Student: The target is a DUF222 domain-containing protein from an unclassified Microbacterium, possibly just one domain of it: MSTRPAAPRRRDTRSRGAVLRELERIRARIAALQAEELGLLARADAIAAEQTARVPSSAGREREMPLREMAAEVGTVLRRSDRVIQDRLHDATVLVTGFPATVAALRSGAIDTSHVR

The starting design is a 94-residue minibinder: MSDLEDENLSSDEIHDELIASIKEIAEAVDDDPEEVKERGERFKESLKEHAGKLTIEQTAEIAEEILDLLEKLRENGMSSDEVYARFRVLDENQ

Structure prediction before any mutation:
Amino acid sequence: MSTRPAAPRRRDTRSRGAVLRELERIRARIAALQAEELGLLARADAIAAEQTARVPSSAGREREMPLREMAAEVGTVLRRSDRVIQDRLHDATVLVTGFPATVAALRSGAIDTSHVR
Amino acid sequence: MSDLEDENLSSDEIHDELIASIKEIAEAVDDDPEEVKERGERFKESLKEHAGKLTIEQTAEIAEEILDLLEKLRENGMSSDEVYARFRVLDENQ
């Protein structure tokens, strides 16, 4: 026996506004998790950059290996190609360092739900 | 200057103007690198000033549009490193 839709009179306190508020809460938490993921990707990018800075070679290709290795490992976790992940690592760094107010707003959405209008 | 100086703008109007600002950056990519930089700086300042008036959903859409801009810059020949250099926060590099 599947659940029946409640009659509108029976559950009128779950109005359109209540549903929209709950959706906003869920979307805010999703945004906060996305901000956390961006932070982790930017950290991974920074780790790869630090490793590249330690490569003493002027051989060019060898300096690409830390980023490729990081992207492959992150890609295993995220089930994406290392090429896609390389772009995402750099983009995350751009967001985190170049648009800090935007990332902070996304992150604060998980704790600032009391201002939903 | 955009209409963002109006004190009575709704969050939707702010969001639409910010989206338009991102698209104007993308349009300058083929024509003038200095214009990309200037529009990017104005966009960053406008976003910083108005971030508190956006809903979380609008903020997420702005973030996605920024990511789309970065992709378009790469498709037009700007490397991710060049994009990164243009949008970094500068206070750490004093």
């Amino acid at each position: 026996m599947s659940t029946r839709p409640a009659a509108p009179r029976r559950r009128d306190t779950r109005s359109r506004g209540a549903v929209l508020r709950e959706l906003e809460r869920i979307r805010a938490r999703i945004a906060a998790l996305q901000a956390e993921e961006l932070g982790l990707l930017a950290r991974a990018d920074a780790i790869a950059a630090e490793q590249t800075a330690r490569v003493p070679s002027s051989a060019g290709r060898e300096r690409e290996m830390p980023l490729r290795e990081m992207a492959a490992e992150v890609g295993t976790v995220l089930r994406r190609s290392d090429r896609v992940i390389q772009d995402r690592l750099h983009d995350a760094t751009v967001l985190v360092t170049g648009f800090p107010a935007t990332v902070a707003a996304l992150r604060s959405g998980a704790i600032d739900t009391s201002h939903v209008r | 200057m955009s209409d963002l100086e109006d004190e009575n703008l709704s969050s939707d109007e702010i969001h639409d103007e910010l989206i338009a600002s991102i698209k104007e950056i993308a349009e300058a990519v083929d024509d003038d690198p200095e214009e990309v930089k200037e529009r990017g700086e104005r966009f960053k300042e406008s976003l910083k000033e108005h971030a508190g008036k956006l809903t979380i959903e609008q903020t997420a859409e702005i973030a996605e549009e920024i990511l789309d801009l970065l992709e378009k810059l790469r498709e037009n020949g700007m490397s991710s490193d060049e994009v990164y250099a243009r949008f970094r926060v500068l206070d750490e590099n004093q």

How does it sit?

Tutor: Three of its helices meet a largely helical surface. From helix 2, Phe43, Lys44 and Leu47 gather around the target's loop residue Phe99. Helix 3 runs from Glu57, salt-bridged to target Arg27, through a row of mostly hydrophobic contacts to Arg74, salt-bridged to target Asp87 and Asp91. From helix 4, Ser80, Tyr84 and Phe87 cover target His90, Thr93, Val94 and Phe99.

Every structure and binding outcome here is computed rather than measured. Mutations are always in the binder, and each variant is compared with the parent sequence, the best design so far.

Student: What happens with Phe43Val, Ile66Tyr, Leu67Tyr and Arg74Lys?

Tutor: Predicted binding is greatly reduced, and no reliable pose emerges. In the parent, Phe43, Ile66 and Leu67 cover target Phe99, Leu95 and Asp91 between them. Valine may leave a gap while two tyrosines crowd their neighbors, and lysine keeps the charge but loses arginine's forked tip.

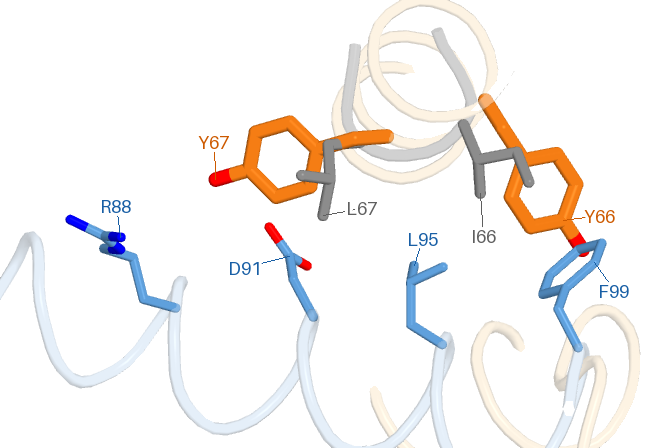
Leu67Tyr and Ile66Tyr overlaid on the parent pose near target Asp91, Leu95 and Phe99, with old side chains gray, new ones orange and target residues blue. Throughout, dashed lines are the polar contacts of just the one model drawn; the text follows the consensus of the predictions, so the two can differ.

Student: And Lys48Val, Ala63Trp and Ser80Arg?

Tutor: This variant is predicted to bind far worse, with its placement uncertain. Lys48 has no stable target contact, and Ser80 rests on target His90. Ala63 just grazes target Leu95, Thr102 and Leu106, but that need not mean there is room for tryptophan.

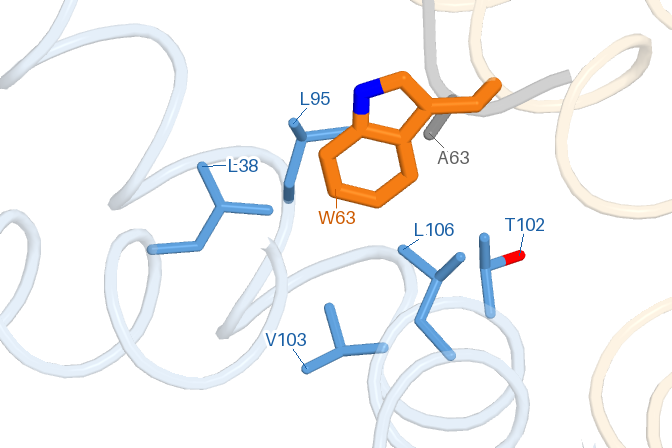
Ala63Trp among target Leu38, Leu95, Thr102 and Leu106.

Student: How about Ile56Met, Ile66Lys, Arg74Tyr and Phe87Met?

Tutor: The set is predicted to be severely damaging, leaving no dependable pose. Lysine puts a charge where Ile66 meets the target's hydrophobic Leu95 and Phe99, and tyrosine cannot form Arg74's salt bridges. Either could be costly, as could swapping two well-defined hydrophobic shapes for flexible methionines.

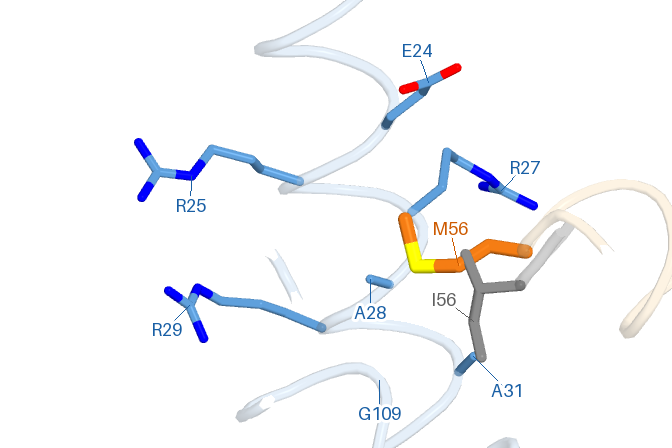
Ile56Met overlaid on the parent pose near target Arg27, Ala28 and Ala31.

Student: What do Ile56Asp, Glu57Lys, Thr59Ile and Asp81Asn do?

Tutor: Predicted binding falls sharply, and the complex is poorly defined. Aspartate would bring charge to Ile56's nonpolar contact with target Ala28 and Leu106, while Lys57 could repel target Arg27. Thr59Ile, facing target Thr102 and Leu106, and the peripheral Asp81Asn cannot be judged separately.

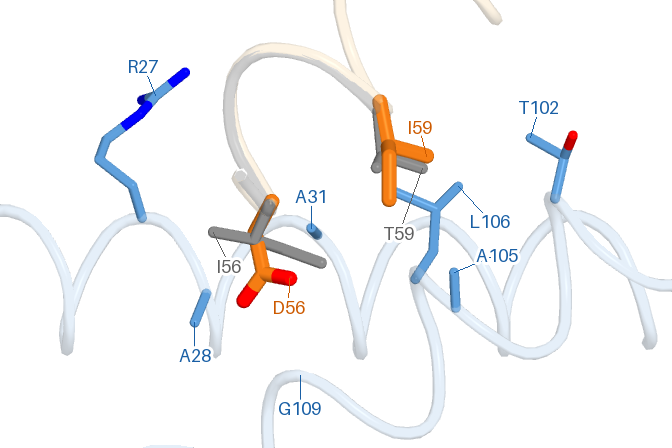
Ile56Asp and Thr59Ile overlaid on the parent pose near target Ala28, Thr102 and Leu106.

Student: Take Leu47Phe, Glu57Ser, Ala60Phe and Arg88Met.

Tutor: Much worse binding is predicted, without a trustworthy pose. Serine gives up the salt bridge to target Arg27. The phenylalanines may be too bulky where Leu47 meets target Phe99 and Ala60 brushes target Leu106. The binder's Arg88 only skims target Thr97.

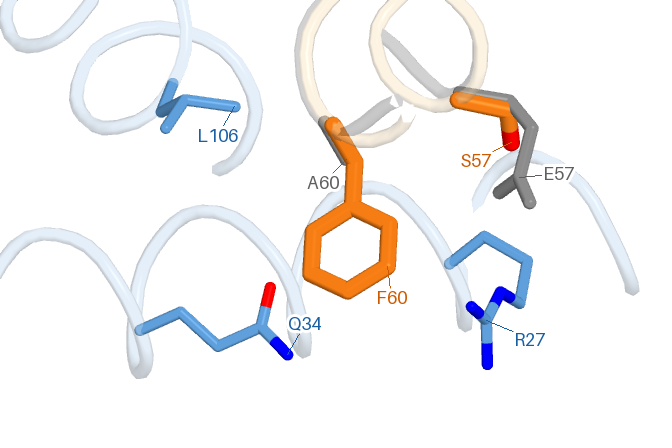
Ala60Phe and Glu57Ser overlaid on the parent pose near target Arg27, Gln34 and Leu106.

Student: What about Asp16Glu, Leu47Tyr, Leu70Tyr and Tyr84Lys?

Tutor: They are predicted to be very damaging, and the binder has no clear position. Asp16 makes no lasting target contact, so the others are likelier causes. Tyrosines enlarge the leucines lying against target Phe99 and Val94, while lysine removes the ring covering target Thr93 and Val94.

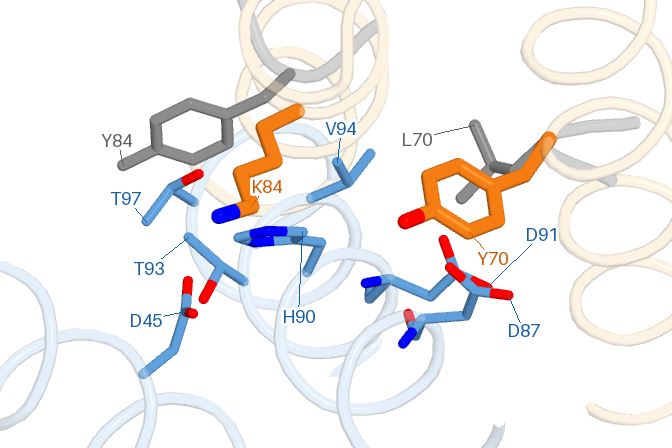
Tyr84Lys and Leu70Tyr overlaid on the parent pose near target Asp91, Thr93 and Val94.

Student: And Lys44Phe, Leu70His, Arg74Lys and Ser80His?

Tutor: Predicted binding is heavily reduced. With no credible pose, I can only reason from the parent: histidine would make Leu70's contact with target Val94 more polar, and lysine may span the target's two aspartates less well. The rings introduced near target Phe99 and His90 have no separable effect.

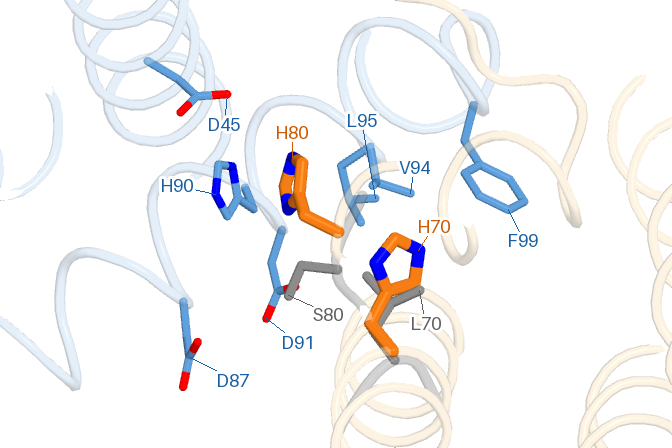
Leu70His and Ser80His overlaid on the parent pose near target His90, Asp91 and Val94.

Student: How do Leu47Thr, Ile56Tyr, Thr59Phe and Leu70Asn fare?

Tutor: The variant is predicted to bind worse, and in a different pose. Tyr56 keeps target Leu106 but trades Ala28 for Ala35, and Phe59 reaches target Leu38, Leu95, Phe99 and Thr102. Thr47 hardly reaches target Phe99, while Asn70 hydrogen-bonds to target Asp91 and no longer rests on Val94. The new contacts apparently do not repay the lost leucine packing.

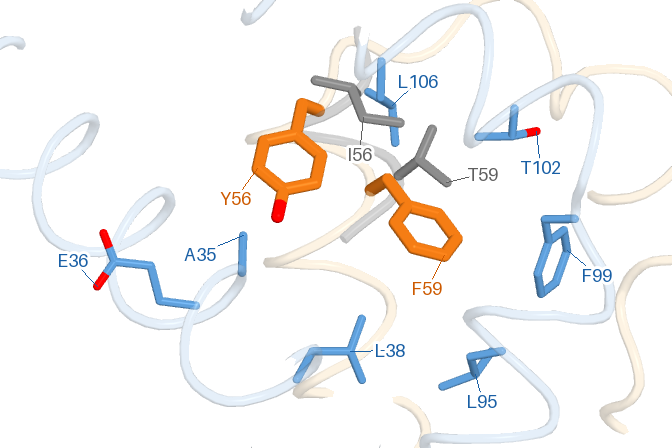
Ile56Tyr and Thr59Phe near target Ala35, Leu38 and Phe99, with the old binder overlaid on the new pose.

Student: What of Lys44Arg, Gly52Ser, Ile56Gln and Glu57Gln?

Tutor: Predicted binding is reduced. Arg44 lies against target Gly98 as well as Phe99, Gln56 hydrogen-bonds to the backbone of target Ala28 and Leu106, and Ser52 stays clear of the target. Gln57, however, only brushes target Arg27. Losing that salt bridge, or isoleucine's hydrophobic surface, may outweigh the added bonds.

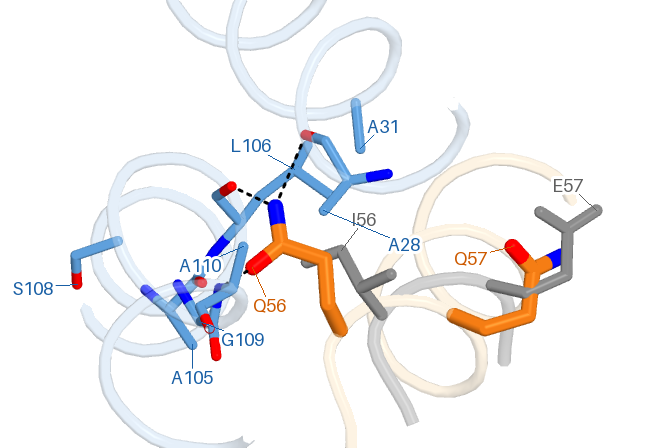
Ile56Gln and Glu57Gln near target Ala28, Ala31 and Leu106.

Student: And Ala63Glu, Phe87Tyr and Arg88Asn?

Tutor: The combination is predicted to be highly damaging, and no firm pose is found. Glutamate would put a charge near target Leu95 and Leu106, and tyrosine adds a hydroxyl where Phe87 meets target Val94 and Phe99. Polar groups are expensive to bury without partners.

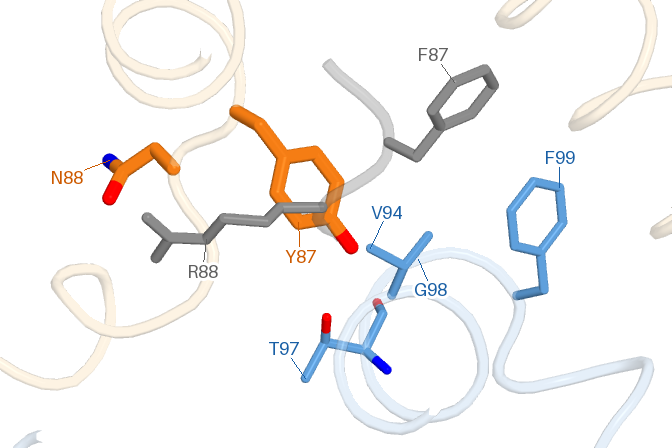
Phe87Tyr and Arg88Asn overlaid on the parent pose near target Val94, Thr97 and Phe99.

Student: What happens with Glu57Lys, Ala60Gly and Arg74Ala?

Tutor: Binding is predicted to be far worse, with the pose unresolved. The salt bridges at both ends of helix 3 can no longer form: to target Arg27 at one, to Asp87 and Asp91 at the other. Glycine may also loosen the helix.

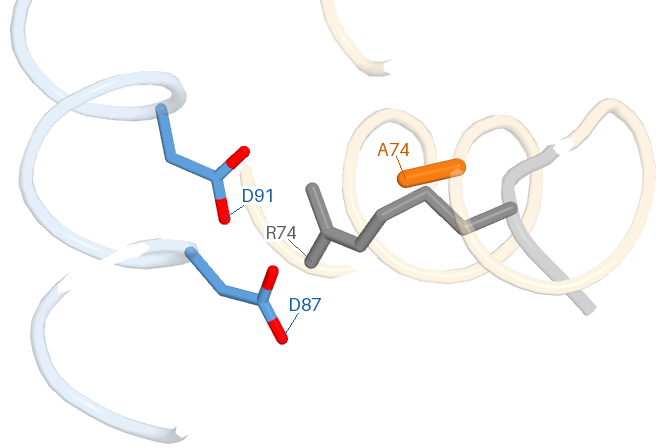
Arg74Ala overlaid on the parent pose beside target Asp87 and Asp91.

Student: And Ala60Gly with Ala63Asn and Ser80Ile?

Tutor: Predicted binding drops steeply, and the placement is doubtful. Both alanines lightly touch target Leu106, and both replacements are poorer helix formers. Isoleucine also adds branched bulk beside target His90. Any of these might contribute.

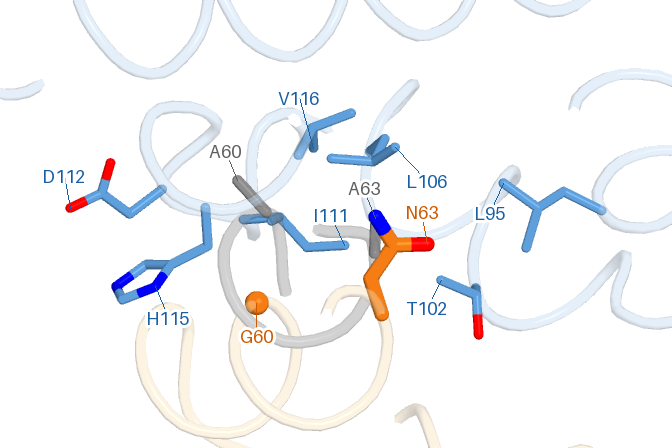
Ala63Asn and Ala60Gly near target Leu95, Thr102 and Leu106.

Student: How about Leu47Arg, Leu70Ile and Phe87Val?

Tutor: These are predicted to be strongly damaging, yielding no convincing pose. In the parent, all three positions help cover target Val94 or Phe99. One becomes charged, one changes its branching and one shrinks, which plausibly spoils the hydrophobic fit.

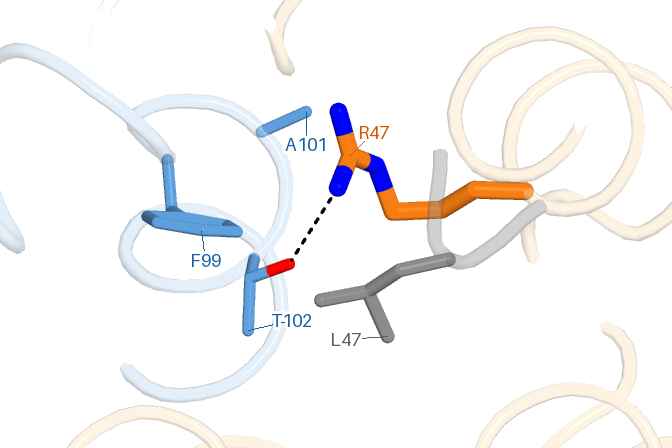
Leu47Arg near target Phe99, Ala101 and Thr102.

Student: What do Lys44Arg, Ala51Val and Val89Thr do?

Tutor: Predicted binding is greatly improved, and this becomes the parent sequence. Arg44 keeps lysine's contact with target Phe99. Val51 now sits against target Ala101 and Thr102, where alanine had no stable contact, and loop residue Thr89 begins to brush target Thr97 and Gly98. Extending the packing outward is a plausible cause, but no mutation is isolated, and Lys44Arg also appears in a variant predicted to bind worse.

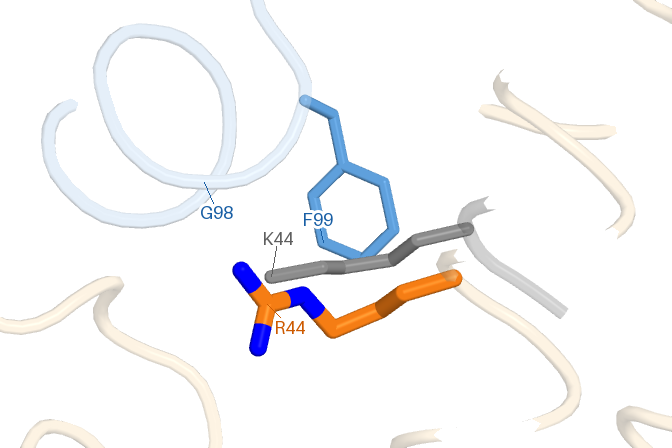
Lys44Arg beside target Gly98 and Phe99.

Student: From that parent, what about Phe43Lys, Arg44Gln, Leu47Gln and Ala63Leu?

Tutor: The variant is predicted to bind much worse and has no settled pose. All three helix 2 contacts with target Phe99 change, two from hydrophobic to charged or polar, probably stripping the ring of its cover. Leucine may also be too large at position 63, near target Leu106.

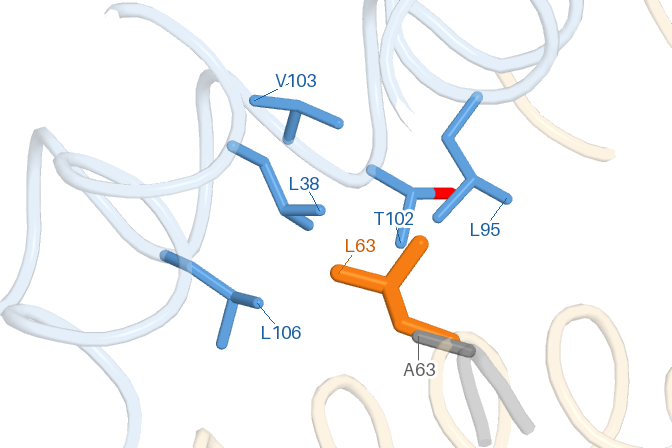
Ala63Leu among target Leu95, Thr102 and Leu106.

Student: And Ala60Val, Leu67Glu and Arg74Leu?

Tutor: Predicted binding is sharply reduced, with no reliable arrangement. Glutamate would replace Leu67's packing on target Asp91 and Leu95 with a negative charge, just as the neutralizing Arg74 disappears. Repulsion seems likely, and valine may crowd target Ala31 and Leu106.

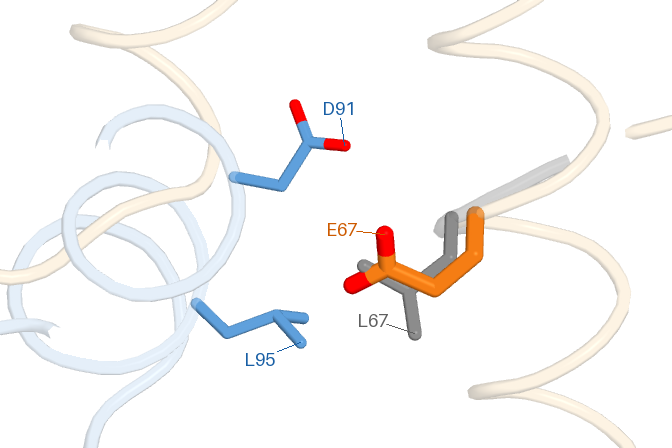
Leu67Glu overlaid on the parent pose beside target Asp91 and Leu95.

Student: What about His50Asn, Lys53Arg, Glu64Gln and Ser80His?

Tutor: They are predicted to be advantageous and are carried forward. In this parent, Ser80 only grazes target Asp87 and His90; His80 hydrogen-bonds to the first and lies against the second. The other three positions make no stable target contact before or after, and Ile56 loses a contact with target Gly109. His80 is the visible candidate, though it is not isolated and does not rescue the earlier variant containing it.

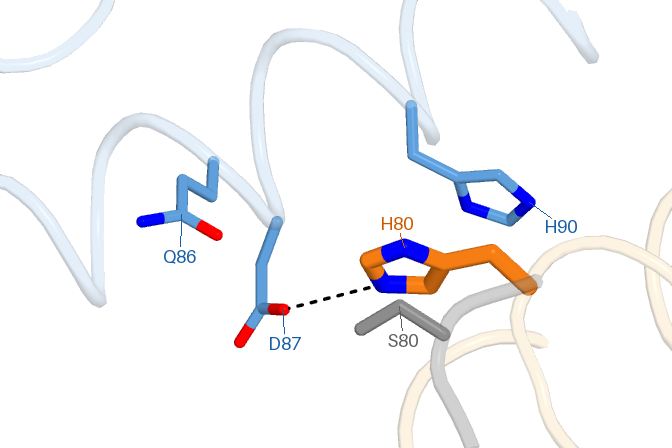
Ser80His beside target Gln86, Asp87 and His90.

Student: Which design is best overall?

Tutor: That last variant, which has a confidently modelled interface and is predicted to bind far better than the start. It carries Lys44Arg, His50Asn, Ala51Val, Lys53Arg, Glu64Gln, Ser80His and Val89Thr: MSDLEDENLSSDEIHDELIASIKEIAEAVDDDPEEVKERGERFRESLKENVGRLTIEQTAEIAQEILDLLEKLRENGMSHDEVYARFRTLDENQ

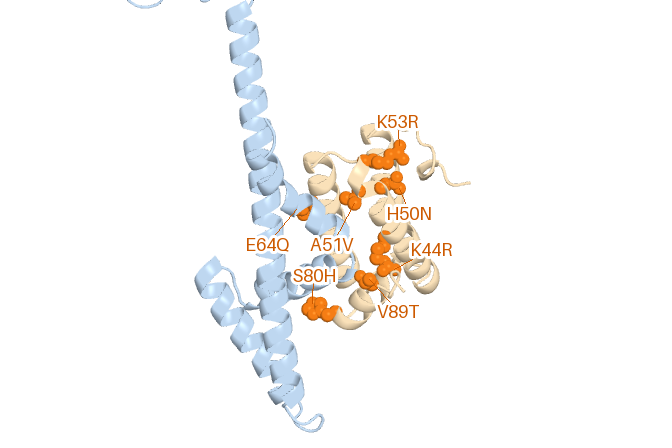
The final complex, with the target pale blue, the binder pale orange and side chains that differ from the start as orange spheres.

Student: So what does this target want from a binder?

Tutor: The predictions favor hydrophobic cover for target Val94, Leu95 and Phe99, supplied by Phe43, Leu47, Ile66, Leu67, Leu70 and Phe87, with Arg44 alongside. Ile56 and Thr59 continue the packing onto target Ala28 and Leu106. Complementary charges flank this core: Glu57 for target Arg27, and Arg74 for target Asp87 and Asp91.

At the rim, they favor a compact hydrophobic Val51 against target Ala101, plus hydrogen bonders. In the final model, His80 bonds to target Asp87, Tyr84 to target Asp45 while covering Thr93 and Val94, and Thr89 to the backbone of target Thr97.

They disfavor charge or extra bulk in the core, breaking the salt bridges, and replacing the small alanines at 60 and 63. Since every variant combines mutations, these preferences are inferred from patterns rather than established residue by residue.